Q: The target is a bacterial metallo-beta-lactamase domain-containing protein: MLFKDIEIIPVPYKHGNITIQGYRINDFAYITDCNFIPETSYPLLENLEVLFLNAVKLGKHPTHFNLEEAINEAKKIKAKKTYLTHISHDIEHEKVSKELPENIYLAYDSLKISLKD

The starting binder is a nanobody: QVQLQESGGGLVQAGGSLRLSCAASGTISSIELVGWYRQAPGKERELVAGIYKSGDLYYADSVKSRFTISRDNAKNTVYLQMNSLKPEDTAVYYCAAIRRGPRWKPYWGQGTQVTVSS

Modelled complex:
């Protein structure tokens, strides 16, 4: 694997009242610990093959998107596939998975995603 | 291919000013964002200021009102005017250009050191 084939850029967003960074690596992005994405960060999230996006629970959370907010963000970003992460154990995964929009999934521990170069 | 060259870094006392320049060469018509990231020792790289293709500007909260980003399209150069510098602004400053579209790609300069003494 050639090092120059991996392109990484930090993507700013909010964790509560502070700005922290997620990362885009080639055609995938990892957005965790986030409750708000500023409008100026969306251009950094265009044309994604895969988005990992936090969705911690069903109710409001001060520093992380809840499930409804994460689904709305996924629809706005329009990655080819979105995996919702940081799911709390109080979410009934099987029930929620059946109700998710097309191309939005709950992440699980053994999930493996191949990246083609 | 876009190539970026930073200049203008250096040592300055707190309260002072510096102007960073980033000269771009190559094809830049598909660039969505041109801007400045910084990385202090032991910290992650962060976006400091940017100019989007739309003309919209971004500034990190920590630099609002003190830093001004601008560009000179005739020279293909982006500037970062840094006023009222603080020791916490000490970092390597990187120019970045982000290509939009099917071939999304970031381009990075080599970086220029800014050191702000107390």
């Amino acid at each position: 694997m050639l090092f120059k084939d991996i392109e990484i850029i930090p993507v700013p967003y909010k964790h509560g009242n502070i700005t922290i960074q997620g990362y885009r690596i080639n055609d995938f992005a990892y957005i965790t610990d986030c409750n708000f994405i500023p409008e100026t960060s969306y251009p950094l999230l265009e044309n994604l093959e895969v988005l990992f996006l936090n969705a911690v629970k069903l109710g409001k959370h001060p520093t992380h998107f809840n499930l409804e907010e994460a689904i709305n963000e996924a629809k706005k970003i329009k990655a080819k596939k979105t995996y919702l992460t940081h799911i709390s154990h109080d979410i009934e995964h099987e029930k929620v998975s059946k109700e998710l929009p097309e191309n939005i999934y709950l992440a699980y521990d053994s999930l493996k995603i191949s990246l083609k170069d | 291919q876009v190539q970026l060259q930073e200049s203008g870094g250096g040592l300055v006392q707190a309260g002072g000013s510096l102007r960073l320049s980033c000269a771009a060469s190559g094809t830049i018509s598909s660039i969505e964002l041109v801007g400045w990231y910084r990385q202090a020792p032991g910290k992650e790289r962060e976006l400091v200021a940017g100019i989007y293709k739309s003309g919209d500007l971004y500034y990190a909260d920590s630099v609002k009102s003190r830093f001004t980003i601008s560009r000179d399209n005739a020279k293909n150069t982006v500037y970062l005017q840094m006023n009222s510098l603080k020791p916490e602004d000490t970092a390597v400053y990187y120019c970045a250009a982000i290509r939009r579209g099917p071939r999304w790609k970031p381009y990075w300069g080599q970086g220029t050191q800014v050191t702000v003494s107390s």

Where is the site?

A: It spans strands around target residues 8 to 24, helical turns around 39 to 44, and adjoining loops. Numbering runs sequentially along each chain, without an antibody scheme. The structures and binding effects are predictions, not measurements, and may be mistaken.

Q: What does W104E do in the binder's CDR3 loop?

A: W104 has no identifiable partners, because the starting nanobody cannot be placed reliably on the target. The candidate is predicted to bind more weakly. Its placement is also uncertain, so contacts offer no explanation.

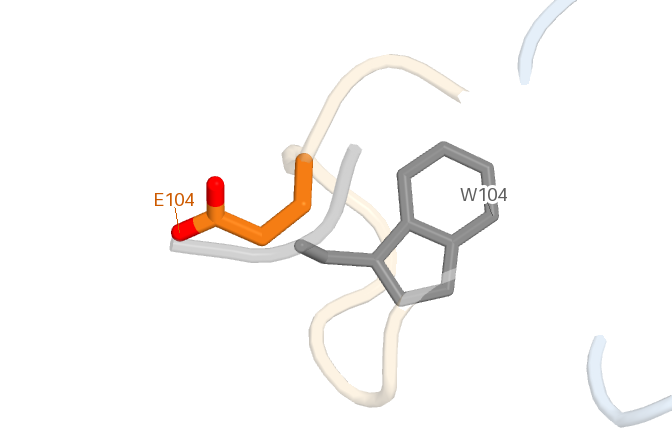
W104E, with the old binder laid onto the new pose, the old side chain gray and the new one orange; target residues, blue in close-ups, are too distant to appear here. Here and below, any dashes link polar atoms that lie close in one sampled model; only those that persist from model to model count as bonds in the text.

Q: And P106V, in the same loop?

A: What the proline touches is equally unclear. With valine, predicted binding is weaker than at the start, and there is still no dependable pose to interpret.

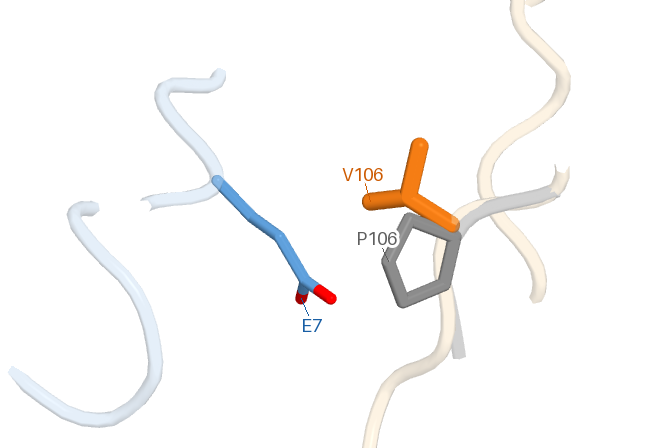
P106V near target E7, with the old binder laid onto the new pose.

Q: What about Y58M in CDR2?

A: Y58 cannot be assigned a partner either. This candidate is predicted to bind more weakly, and its position remains unresolved. The starting sequence stays the best design so far.

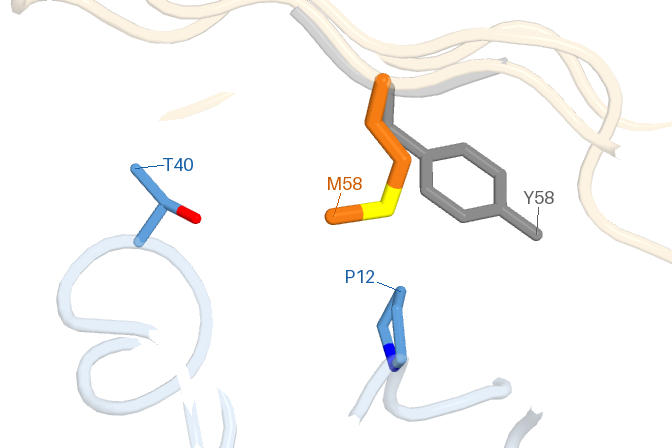
Y58M with target P12 and T40, the old binder superimposed on the new pose.

Q: How does K105R in CDR3 fare?

A: The lysine's contacts are unknown. Arginine is predicted to make binding tighter, and it is carried forward. The nanobody now has a credible pose, in which R105 forms a salt bridge with target E7. Both side chains are positive, so the advantage may lie in arginine's longer reach and its flat guanidinium group, which pairs well with a carboxylate.

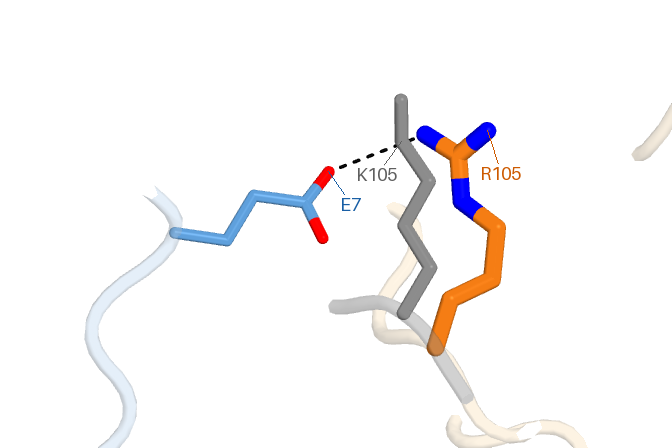
K105R beside target E7.

Q: What if L57S is added in CDR2?

A: L57 only grazes target T40. The candidate is predicted to bind more weakly and is set aside. The pose becomes uncertain again, which so faint a contact hardly explains.

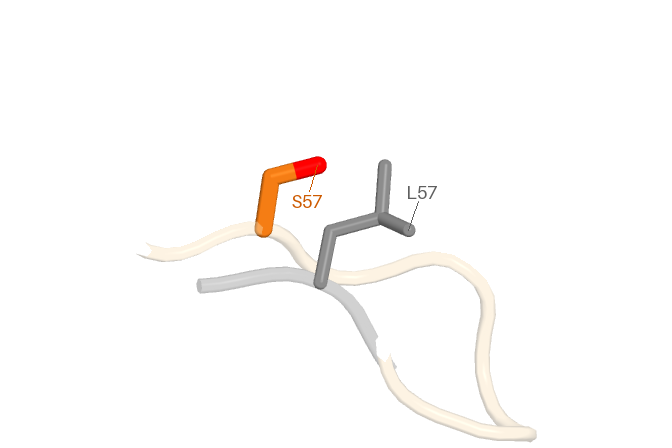
L57S, with no target residue near enough to show.

Q: What happens with E32L+R105Y?

A: E32, in CDR1, rests against target P43, while R105 pairs with target E7. Predicted binding is weaker, and the binder can no longer be placed reliably. Tyrosine cannot supply the salt bridge, a plausible cause, though the substitutions are not separated.

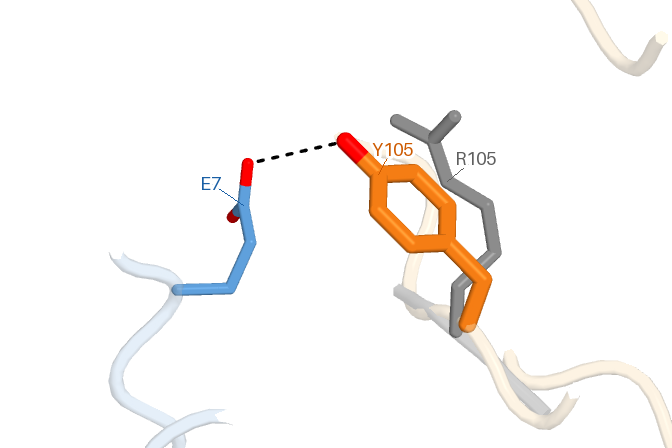
R105Y beside target E7.

Q: And E32S+Y52E?

A: E32 touches target P43. Y52, in CDR2, lies against target T40 and P43 and hydrogen-bonds to the T40 backbone. The pair is predicted to bind more tightly, so both are kept. S32 has no consistent partner, E52 still meets target T40, and binder W104 gains contact with target N47, although the R105 salt bridge disappears. Smaller side chains may let the loops settle differently, but neither substitution can take the credit alone.

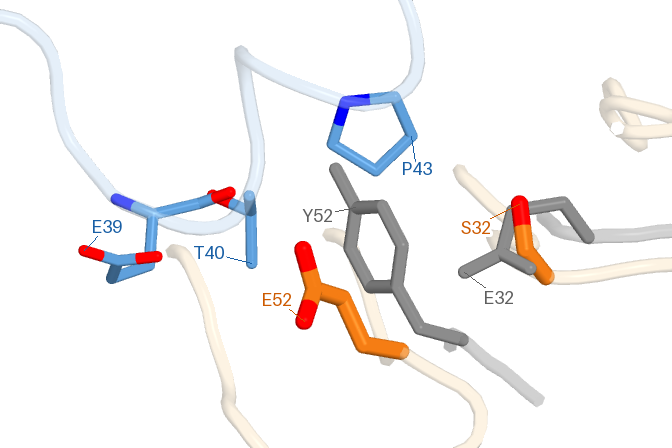
E32S+Y52E with target E39, T40 and P43.

Q: What does L33R do in CDR1?

A: L33 makes a hydrophobic contact with target L44. With arginine, the nanobody is predicted to bind much more weakly and has no trustworthy pose. A long, charged side chain probably fits poorly against this nonpolar spot.

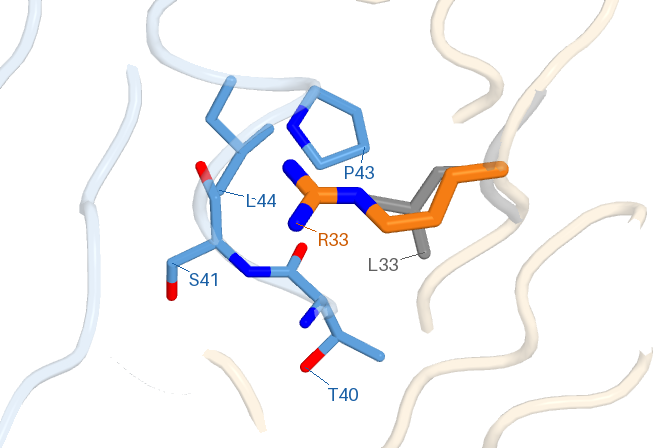
L33R laid onto the earlier design's pose, with target T40, S41, P43 and L44.

Q: How about I31L+D56E?

A: I31, in CDR1, has no lasting contact, and D56, in CDR2, just brushes target E39 and T40. Tighter binding is predicted, making this the best design so far. L31 still lacks a partner, while E56 settles against target T40. Glutamate's extra methylene may provide the reach, though an indirect contribution from L31 remains possible.

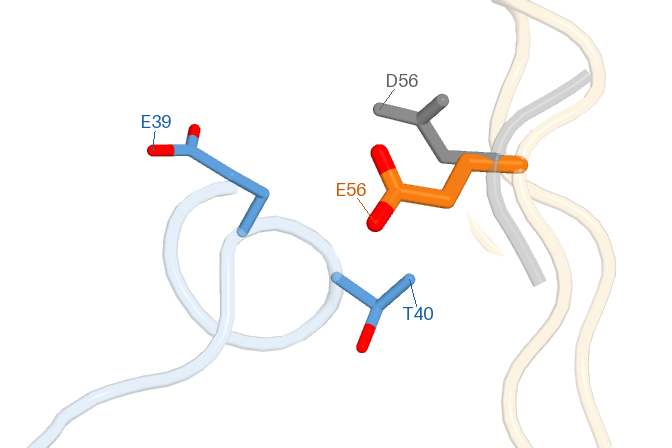
D56E with target E39 and T40.

Q: What comes of S32R+I98L?

A: In the current pose, S32 touches target P43, and I98, in CDR3, touches target L44. This candidate is predicted to bind far more weakly. R32 forms a salt bridge with target E46, L98 meets target P43 and L44, and binder Y58 reaches target T19. However, binder R100 loses its own bridge to E46, and binder E56 leaves target T40. The new arginine may displace the existing one, though L98 could also be responsible.

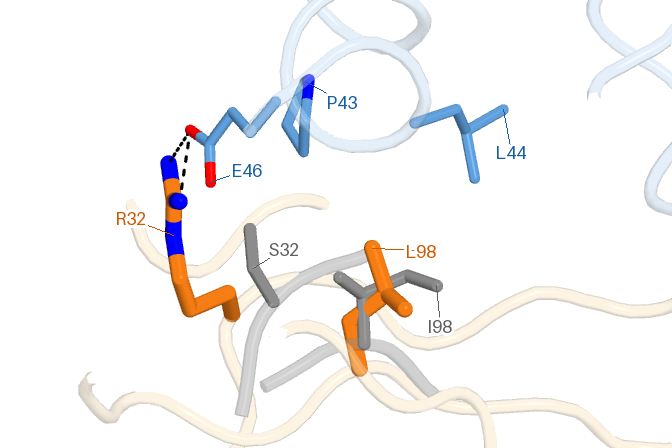
S32R+I98L with target P43, L44 and E46.

Q: And R100K in CDR3?

A: R100 lies against target P43 and E46, forming a salt bridge with the latter. Predicted binding is about the same, and arginine stays. K100 only skims E46, while binder L33 gains contact with P43. Positive charge in this area may be enough without a close bridge, or the new contact may compensate.

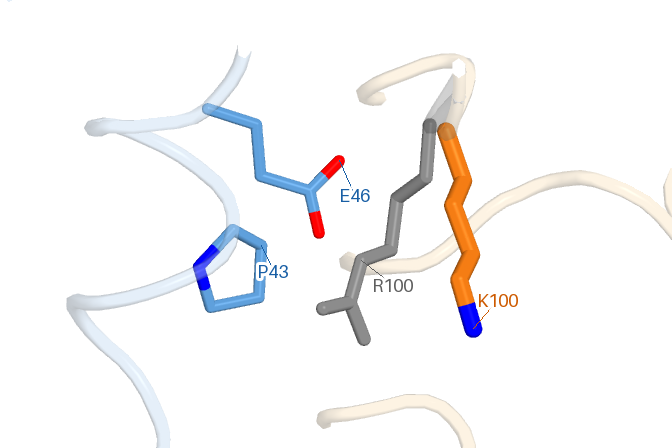
R100K with target P43 and E46.

Q: What about Y58L+R100M?

A: Y58 now sits against target P12 and T40, and R100 engages target P43 and E46. The prediction is much weaker binding, in a different pose. L58 scarcely reaches target T40, and M100 merely brushes target E39. Losing the aromatic ring, the positive charge or both could be the cause.

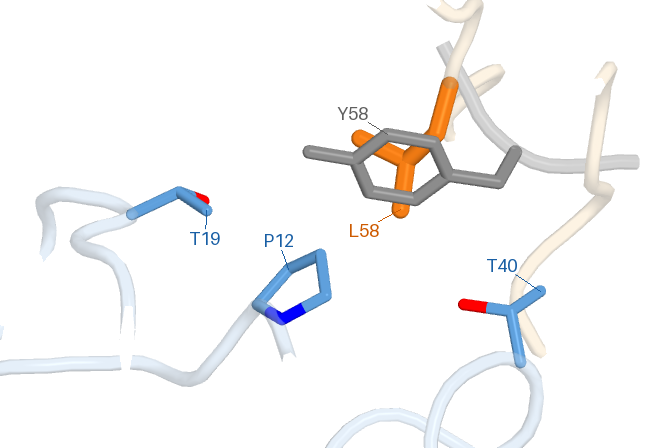
Y58L with target P12, T19 and T40.

Q: What does S32E+E56D do?

A: S32 contacts target P43, and E56 contacts target T40. With both starting residues restored, the nanobody is predicted to bind more weakly. E32 lies near the similarly negative target E46, and D56 makes only glancing contact with target E39 and T40. Binder L33 gains target P43, but R100 fits less closely against E46, and W108 loses a hydrogen bond to target E7. Repulsion and shorter reach may both contribute.

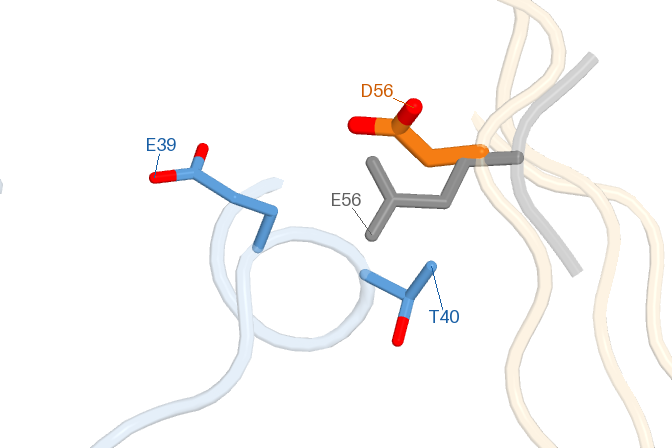
E56D with target E39 and T40.

Q: How does P102M in CDR3 fare?

A: The backbone of P102 hydrogen-bonds to target N47. Much weaker binding is predicted. M102 finds no stable partner, and in CDR2, E52 loses target P43 while E56 loses target T40. Proline's rigid ring may hold the loop in a shape that supports the wider interface.

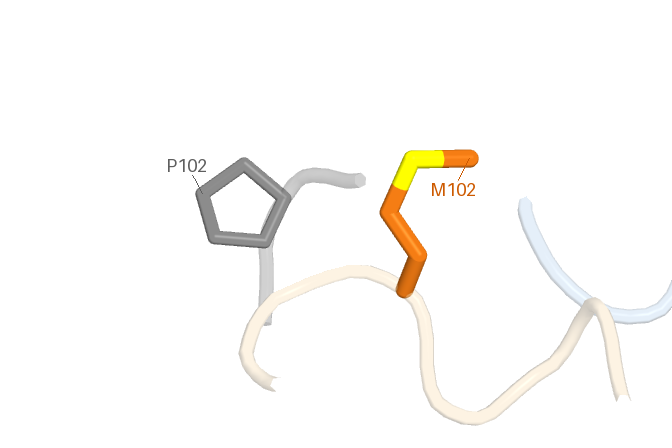
P102M, with the old binder laid onto the new pose and no target residue close enough to draw.

Q: What does L57S do in the present background?

A: L57 again only grazes target T40. This time the candidate is predicted to bind more tightly, and serine is kept. S57 touches T40 just as lightly, but contacts shift elsewhere. Binder V34 replaces L33 against target L44, and framework Y37 meets target I9. Binder E56 leaves T40, while E52 loses target P43 and approaches the like-charged target E39. The benefit seems to come from reseating the binder, and the opposite result earlier suggests that it depends on the intervening substitutions.

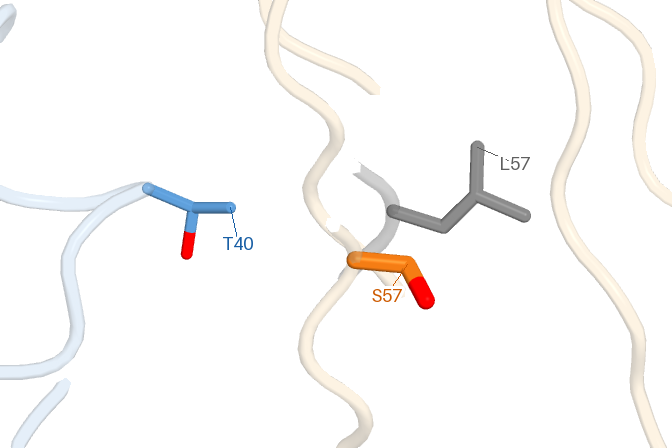
L57S beside target T40.

Q: And I98M?

A: I98 now rests on target P43. Methionine is predicted to make binding far weaker. It contacts target L44 instead, and framework D61 loses its fit against target I18 and T19, although binder E52 moves clear of target E39. Isoleucine's compact, branched shape may seat the binder better than a longer, flexible chain.

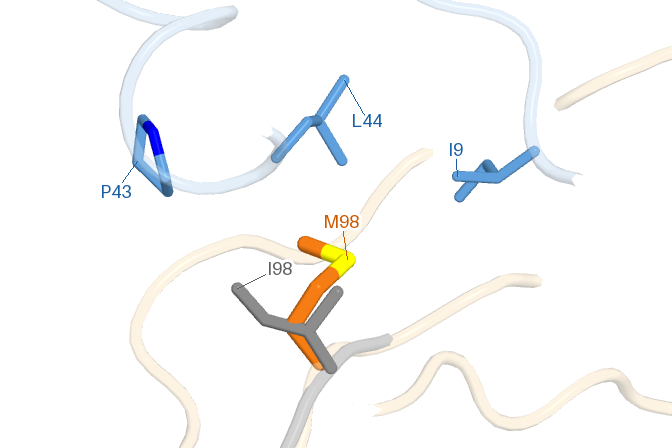
I98M with target I9, P43 and L44.

Q: What happens with R100W?

A: R100 touches target P43 and pairs with target E46. The candidate is predicted to bind much more weakly. The pose changes, leaving W100 in marginal contact with target E39. Since lysine is tolerated and the methionine-containing candidate also suffers, lost charge is a likely reason, perhaps compounded by bulk.

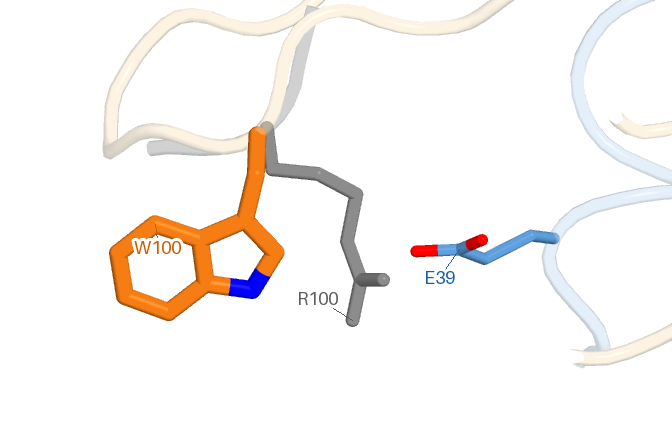
R100W near target E39, with the old binder laid onto the new pose.

Q: What about Y59R+I98V?

A: Y59, in CDR2, lightly touches target T19, and I98 contacts target P43. Predicted binding is far weaker. R59 has no consistent partner, while V98 still meets P43. Binder G101 and P102 gain backbone hydrogen bonds to target E46 and N47 respectively, and W104 reaches N47, but framework W108 loses target P10. These mixed changes neither explain so large a drop nor show which substitution causes it.

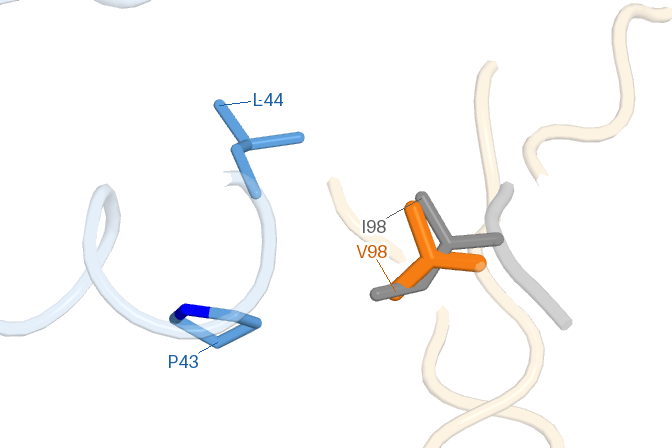
I98V with target P43 and L44.

Q: And E52H+R105N?

A: E52 lies against target T40 and the like-charged E39, and R105 is again bridged to target E7. The pair is predicted to bind much more weakly. H52 meets target P43, while N105 has no lasting contact. Binder S32 and L33 gain P43, and L33 displaces V34 at target L44. Binder Y37 loses target I9, and Y58 loses its hydrogen bond to target T19. The missing salt bridge may outweigh any relief from repulsion, but histidine could carry its own cost.

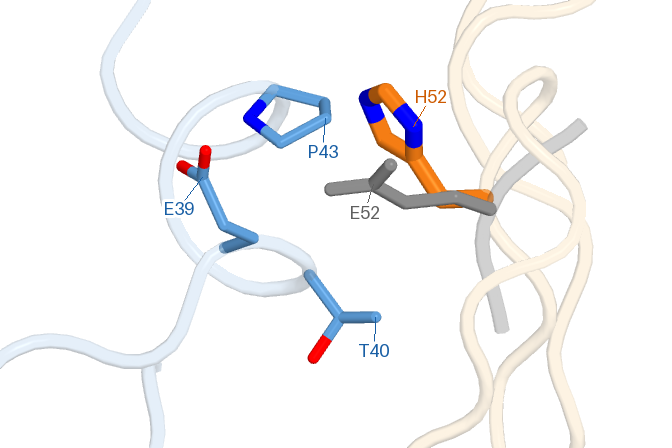
E52H with target E39, T40 and P43.

Q: Which design is best overall?

A: It carries I31L+E32S+Y52E+D56E+L57S+K105R, has a confidently modelled interface, and is predicted to bind far more tightly than the start: QVQLQESGGGLVQAGGSLRLSCAASGTISSLSLVGWYRQAPGKERELVAGIEKSGESYYADSVKSRFTISRDNAKNTVYLQMNSLKPEDTAVYYCAAIRRGPRWRPYWGQGTQVTVSS

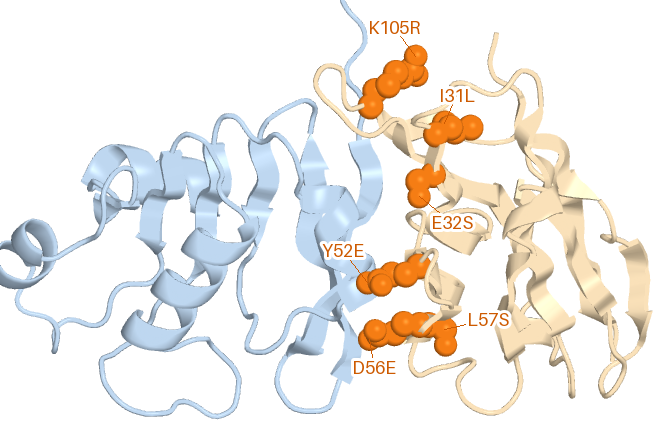
The whole final complex, with the target pale blue, the binder pale orange and side chains that differ from the start as orange spheres.

Q: What does this target want from a binder?

A: The predictions favor positive CDR3 side chains facing target E7 and E46: arginine at binder position 105, and arginine or lysine at 100. They also favor nonpolar contact with target P43 and L44, supplied by binder V34, I98 and W104. Binder Y37, P106 and W108 cover the patch around target I9 and P10.

In CDR2, the aromatic Y58 spans target K14, T19, P38 and T40. The framework contributes too: binder D61 forms a salt bridge with target K14 and hydrogen-bonds to T19, binder E44 hydrogen-bonds to target Y23, and the backbones of binder R45 and L47 bond to target Q21.

Serine at binder position 32 and glutamate at 52 and 56 are favored as parts of paired substitutions, while serine at 57 helps only in the later background. Like charges remain close, binder E52 to target E39 and binder K64 to target K14, and no candidate shows that removing them helps.

The predictions argue against arginine at binder position 33, neutral replacements at 100 or 105, and giving up P102, Y58 or I98, though some of that evidence comes from pairs. At 98, even similar hydrophobic side chains appear only in candidates predicted to bind far more weakly, which suggests that shape matters as well as chemistry.